Side-chain changes in a minibinder against a DUF1659 domain-containing protein

The target is a DUF1659 domain-containing protein, represented by this sequence: MNFELAEQSIQYTFGNKRYTNGLKSRMIKNVKKGAAADDLKKVGQAIAGLQEDSLDDVILVQKQRVIEAAE

The starting minibinder has this sequence: SRKYSKRTRRRVVKVLKAQLKRDVLGVESSKAEPEEDDDEETKRAIRASLADYRRLREAYGAEGMKGAVSILGAPLRAASQ

Predicted starting complex, target first:
């Protein structure tokens, strides 16, 4: 039994006093396959810097399909 | 510390985030367009920021997209230099 990546998204959580609970999360859908964890973090850091926020968390969200292994 | 107007900063940030998402994440959800009834300060800031972004991408070459992202963390301050 195997898994096949069907979809992936990245959730960034940004920190700033101006947000209701000090945090704001953003989901970015349709992230390309093979994006390295370092690149995902660097994009989050760049976005946070542009917004004058801190980057509090980075969560990769994947949907994987269960498939039958042939042979 | 230099500050653009709130309006100008929001527009520049939106444009650069769209470019980053397209180039690194492979997302096509936003457009980067400097001429949407923006005032002159905003148009200049957008053009300068995109020029800096493009210059960094070209310097890194075909494999350099990843490196360019880490440098863009401070592009809003480049307009003052």
């Amino acid at each position: 039994m195997n898994f096949e990546l069907a979809e992936q998204s990245i959730q960034y959580t940004f920190g700033n006093k101006r947000y209701t609970n000090g945090l704001k999360s953003r989901m970015i859908k349709n992230v390309k396959k093979g994006a390295a964890a370092d690149d995902l973090k660097k994009v989050g850091q760049a976005i946070a810097g542009l917004q004058e926020d801190s980057l509090d968390d980075v969560i990769l969200v994947q949907k994987q399909r269960v498939i039958e292994a042939a042979e | 510390s230099r500050k653009y107007s709130k309006r100008t900063r929001r527009r520049v940030v939106k444009v650069l985030k769209a470019q980053l998402k397209r180039d690194v994440l492979g997302v096509e959800s936003s457009k980067a367009e400097p001429e949407e009834d923006d005032d002159e300060e905003t148009k200049r800031a957008i053009r300068a920021s995109l020029a800096d972004y493009r210059r960094l991408r070209e310097a890194y070459g075909a494999e350099g997209m990843k490196g360019a992202v880490s440098i863009l963390g401070a592009p809003l301050r480049a307009a003052s230099q």

All structures and shifts in binding described here are predictions, not measurements.

The first mutant combines S29->D, in a binder loop, with E63->R, in helix 3. Neither original residue keeps a contact with the target. The pair is predicted to strengthen binding, and the mutant becomes the working design. D29 makes no lasting contact, R63 grazes target K42, and binder V27 now rests on target I28. Reversing the charge at 63 may suit the nearby target D39, but neither change is tested alone.

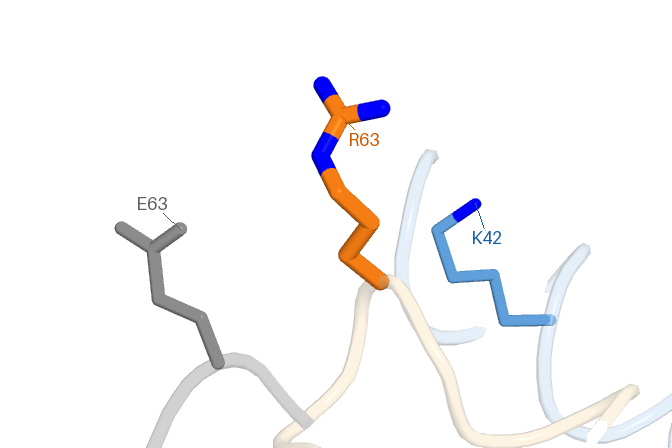
E63->R near target K42, with the old binder overlaid on the new pose, the old side chain gray, the new one orange and the target blue. Only one of the repeated predictions is pictured each time, with dashes for its possible hydrogen bonds; the text counts only contacts that most of the models share.

The next changes are L16->I, where the helix 1 leucine lies against target L50, and V27->M, where the loop valine meets target I28. Given both, the binder is expected to bind far worse than the working design. No reliable bound arrangement emerges, so contacts cannot explain the loss.

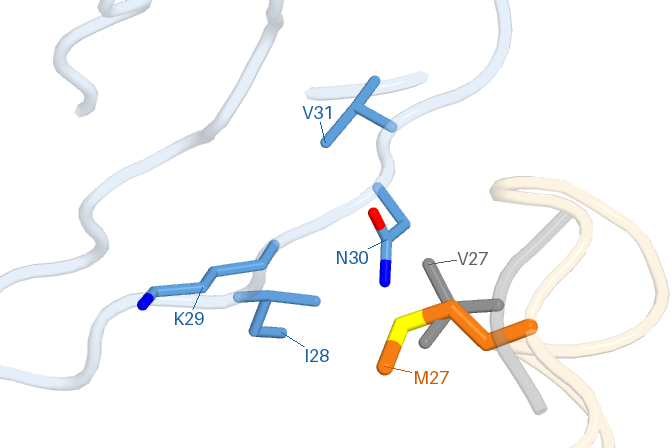
V27->M beside target I28, K29, N30 and V31.

K66->A shortens a helix 3 lysine that has no stable partner on the target. This change increases predicted affinity and is kept. A66 sits against target K42 and V43, binder R63 forms a salt bridge with target D39, and binder R9 hydrogen-bonds to the backbone of target L50. A small, uncharged side chain probably lets the helix settle closer to the target's lysine.

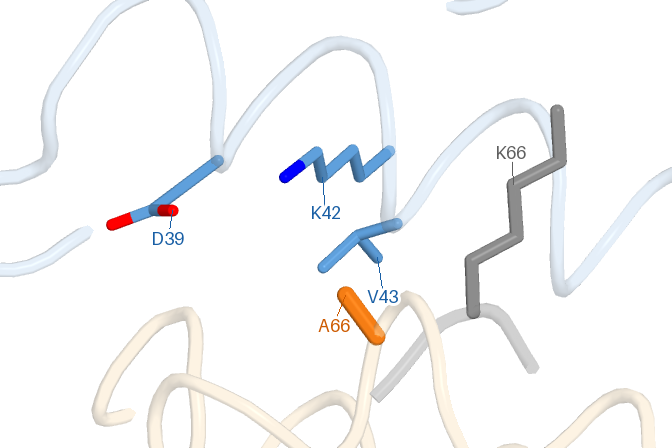
K66->A with target D39, K42 and V43, the old binder overlaid on the new pose.

L20->F enlarges a helix 1 residue that brushes target A46 and L50, while R63->K replaces the arginine paired with target D39. The binder carrying both is predicted to fall far short of the working design. Its placement is uncertain, leaving crowding by the ring and a poorer salt bridge as conjectures.

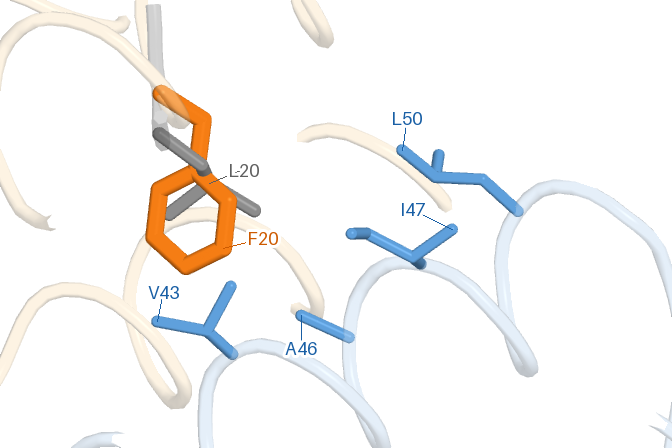
L20->F among target V43, A46, I47 and L50.

In helix 1, V13->L alters a contact with target L50, and K17->R replaces a lysine that lies on target I47 and hydrogen-bonds to Q51. Together they weaken predicted binding. Both nonpolar contacts survive, but the bond to Q51 disappears, as does the one from binder R9 to the target backbone. These polar losses may account for the decline.

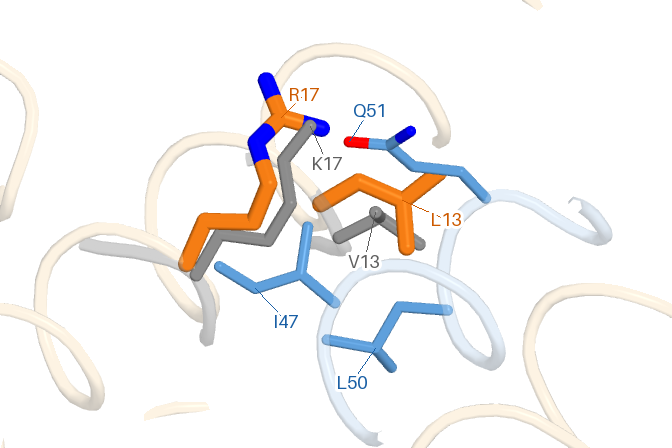
K17->R and V13->L with target I47, L50 and Q51.

K17->A trims that same lysine, and V24->A trims a helix 1 valine resting on target D39 and V43. With these changes the binder is predicted to bind worse. A17 still reaches target I47 but has no bond to Q51, and A24 only skims target K32 and V43. Binder R63 loses its salt bridge and R9 its backbone bond. The alanines probably leave too little surface in contact.

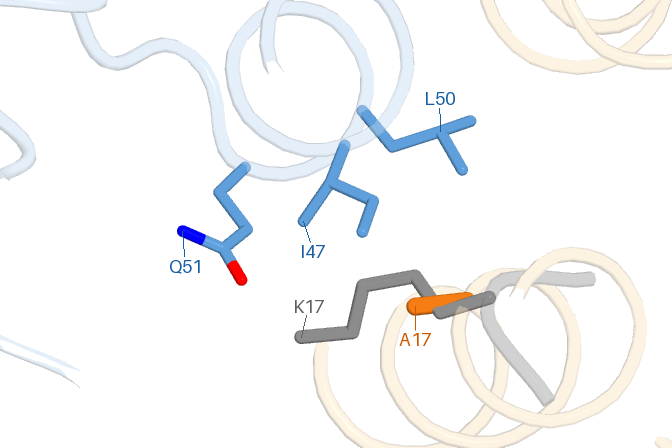
K17->A with target I47, L50 and Q51.

Another mutant pairs K17->I, again at the contact with target I47 and Q51, with K21->V, whose helix 1 lysine leans on target I28. The changes increase computed affinity, and both enter the working design. I17 lies against target I47 and Q51, while V21 lightly meets target I28, V43 and I47. Branched hydrocarbon side chains may suit this largely nonpolar patch well enough to offset the lost hydrogen bond, though their separate shares are unknown.

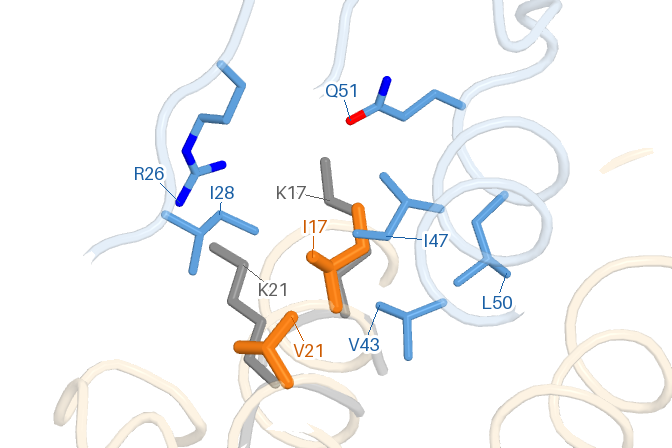
K17->I and K21->V with target R26, I28, V43, I47, L50 and Q51.

L16->S replaces a leucine that now only brushes target L50, and S80->N alters a helix 3 serine with no lasting target contact. This mutant is predicted to underperform the working design by a wide margin. There is no dependable model of its complex, but serine may deprive helix 1 of nonpolar packing it needs.

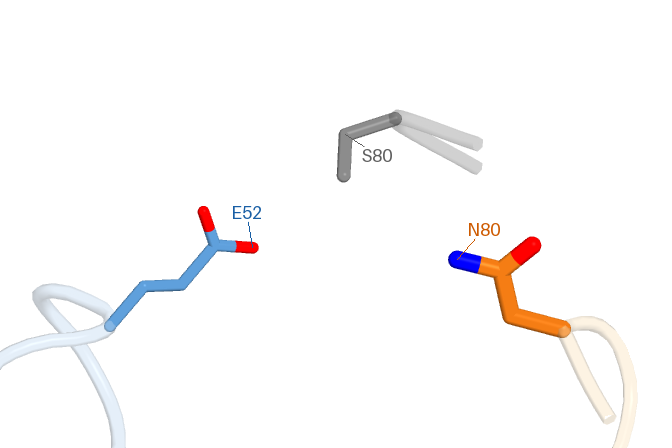
S80->N near target E52, with the mutant overlaid on the earlier pose.

V13->L, at the contact with target L50, now accompanies V24->K, at the contact with target D39 and V43. The combination greatly weakens modelled binding. K24 gains a salt bridge to target D39, but binder R63 loses its own, and binder A66 parts from target V43. The lysine seems to compete for a charge that already has a partner.

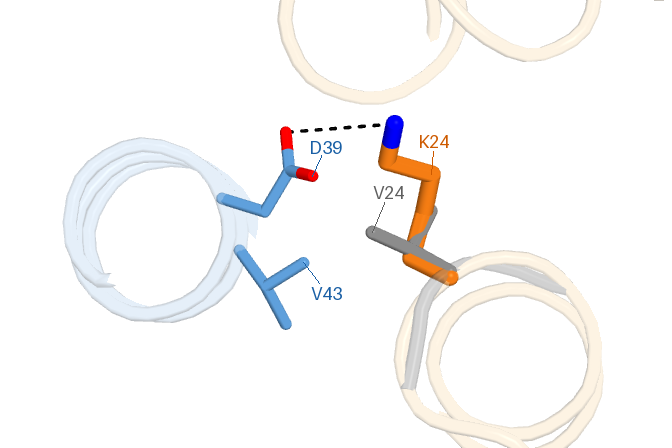
V24->K with target D39 and V43.

V13->Y puts a ring at the contact with target L50. L25->Y adds another in helix 1, where leucine touches target L40 and V43 and shares a backbone hydrogen bond with target K32. Given both, the binder is expected to bind far worse. Y13 stays on L50, and Y25 keeps the leucine's partners while reaching target I10, I28, V31 and A35 and hydrogen-bonding to Y12. Binder V24 and V27 lose contacts, however, suggesting that the added bulk displaces its neighbours.

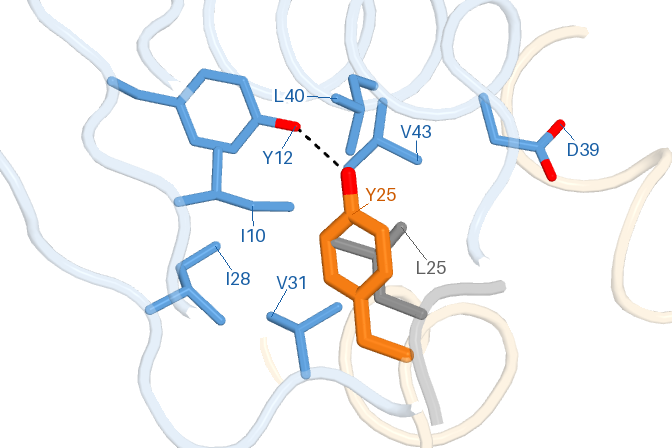
L25->Y among target I10, Y12, I28, V31, D39, L40 and V43.

L16->E puts a charge where leucine grazes target L50, and R77->Y replaces a helix 3 arginine salt-bridged to target E52. These changes sharply decrease predicted affinity. The binder shifts on the target, and neither new residue holds a contact. Both the lost charge pair and an acid in nonpolar surroundings could contribute.

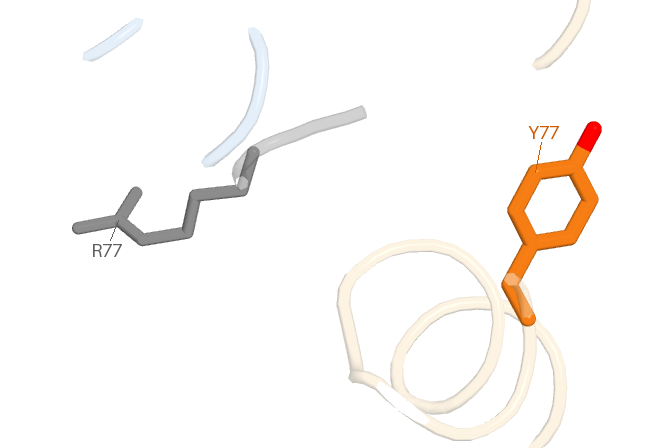
R77->Y, with the old binder overlaid on the new pose and no target residue near enough to draw.

V24->W enlarges the valine on target D39 and V43, and V69->I extends a helix 3 valine on target L50. The binder carrying them is predicted to trail the working design badly. I69 touches target A46 as well as L50, but W24 retains only V43, and binder R63 loses its bridge to target D39. The indole is plausibly too large for this corner.

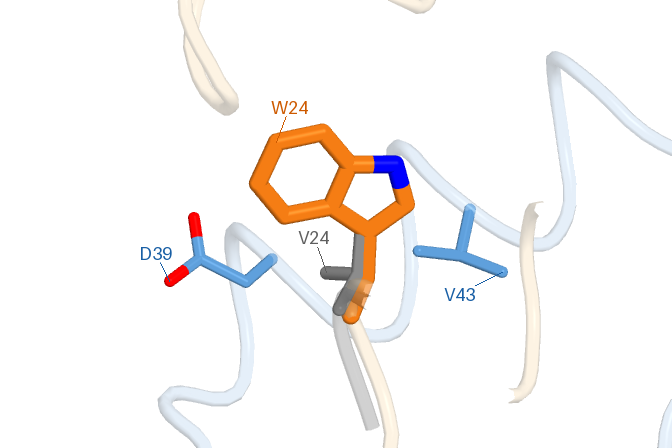
V24->W with target D39 and V43.

L16->F alone replaces the leucine in light contact with target L50. It greatly weakens predicted binding. F16 presses more fully on L50, yet target E52 loses its salt bridge with binder R9 and its packing with binder R77. The ring may nudge the helices out of position, buying a local contact at a cost elsewhere.

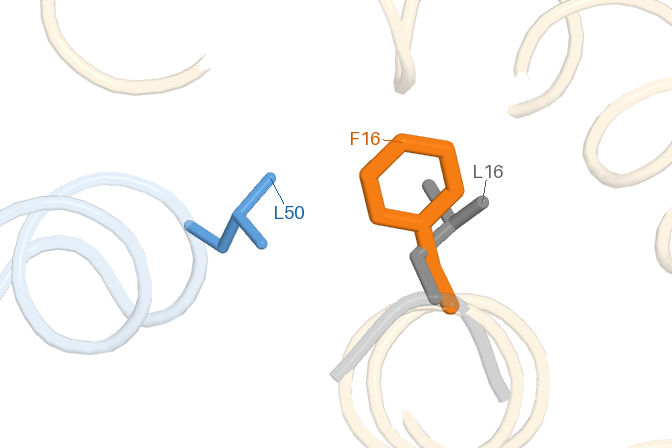
L16->F beside target L50.

L25->W replaces the leucine that meets target K32, L40 and V43, while A66->E replaces the alanine against target K42 and V43. With both, the binder is expected to bind much worse. W25 spreads onto target I10, Y12, I28 and V31 but lacks the backbone bond to K32. E66 scarcely reaches target K42, and binder R63 loses its salt bridge. Excess size at either position could be responsible.

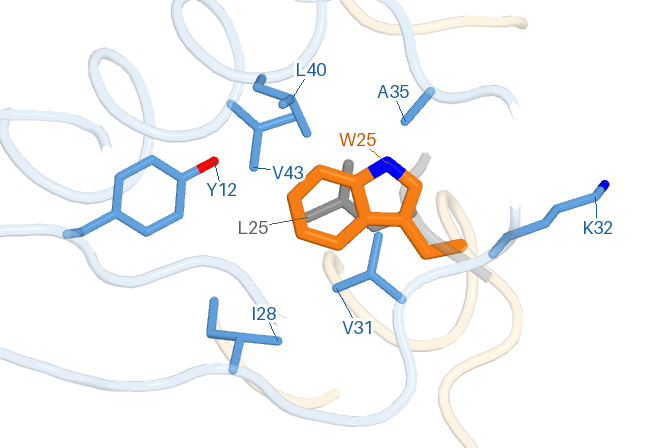
L25->W among target Y12, I28, V31, K32, A35, L40 and V43.

L25->M makes that same leucine more flexible, and R77->L removes the charge paired with target E52. The changes decrease computed affinity. M25 preserves the leucine's contacts and adds target I28 and V31, although binder V27 loses hold of V31. L77 still touches target E52 but cannot form a salt bridge, a plausible source of the loss.

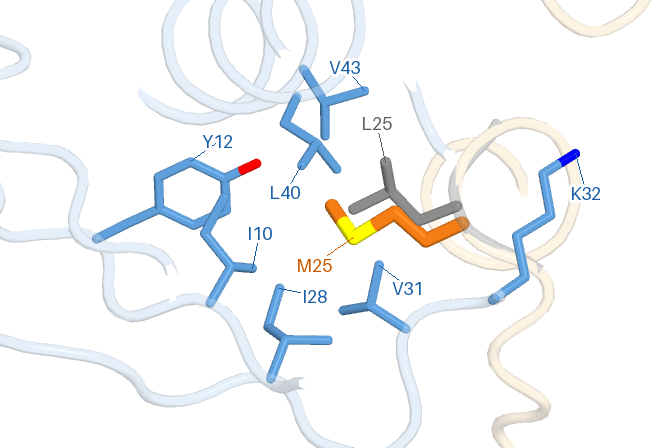
L25->M among target I10, Y12, I28, V31, K32, L40 and V43.

L20->W enlarges a leucine now skimming target V43, A46 and I47, and V27->Y enlarges the valine on target I28 and V31. This mutant is expected to perform far below the working design. It cannot be placed reliably on the target, so crowding by the rings is only a guess.

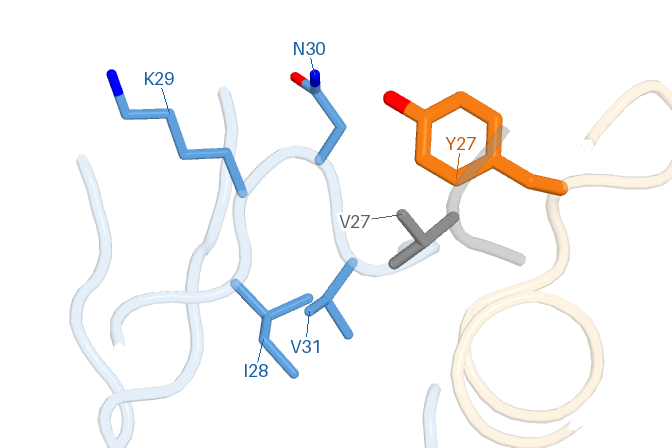
V27->Y near target I28, K29, N30 and V31, with the mutant overlaid on the earlier pose.

V13->I extends the valine on target L50, and R77->K exchanges the arginine paired with target E52. They leave predicted binding essentially unchanged, and the working design stands. I13 keeps the nonpolar contact and K77 the salt bridge, presumably because branching and charge are conserved.

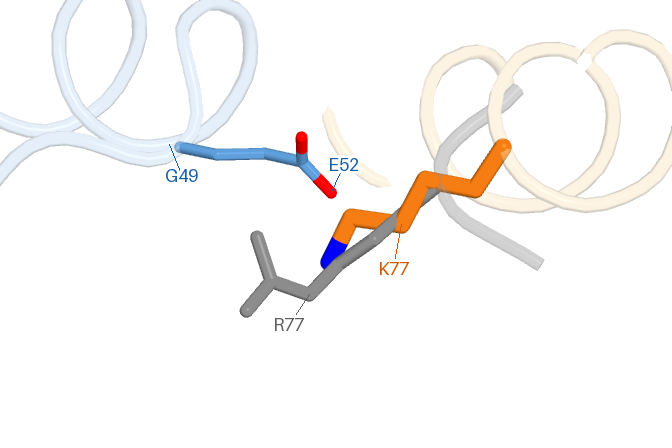
R77->K with target G49 and E52.

The best design carries S29->D, E63->R, K66->A, K17->I and K21->V, and is predicted to bind far better than the start, with a confidently modelled interface. Its sequence is: SRKYSKRTRRRVVKVLIAQLVRDVLGVEDSKAEPEEDDDEETKRAIRASLADYRRLREAYGARGMAGAVSILGAPLRAASQ

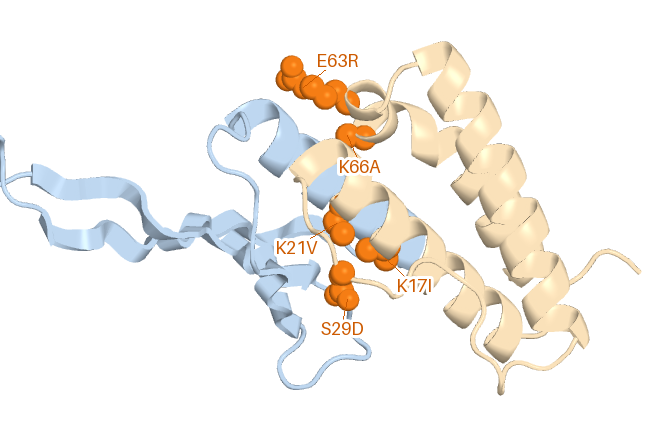
The final complex, with the target pale blue, the binder pale orange and side chains that differ from the start as orange spheres.

The predictions favor a binder that covers the target's nonpolar surface with modest aliphatic side chains. Binder V13 and V69 meet target L50, I17 meets target I47 and Q51, V24 and L25 share target V43, and V27 covers target I28 and V31. Binder L25 also supplies a backbone bond to target K32. Position 66 does best small and neutral, and leucine is preferred at 16 and 20 despite its light contacts. Positive charges complete the interface, with binder R63 facing target D39 and binder R9 and R77 facing target E52; lysine appears to serve at 77 too.

The predictions disfavor aromatic bulk in this interface, charges at binder positions 16, 24 and 66, and loss of the flanking salt bridges, although most of that evidence comes from paired changes. They favor keeping the existing contacts in place over enlarging one side chain at its neighbours' expense.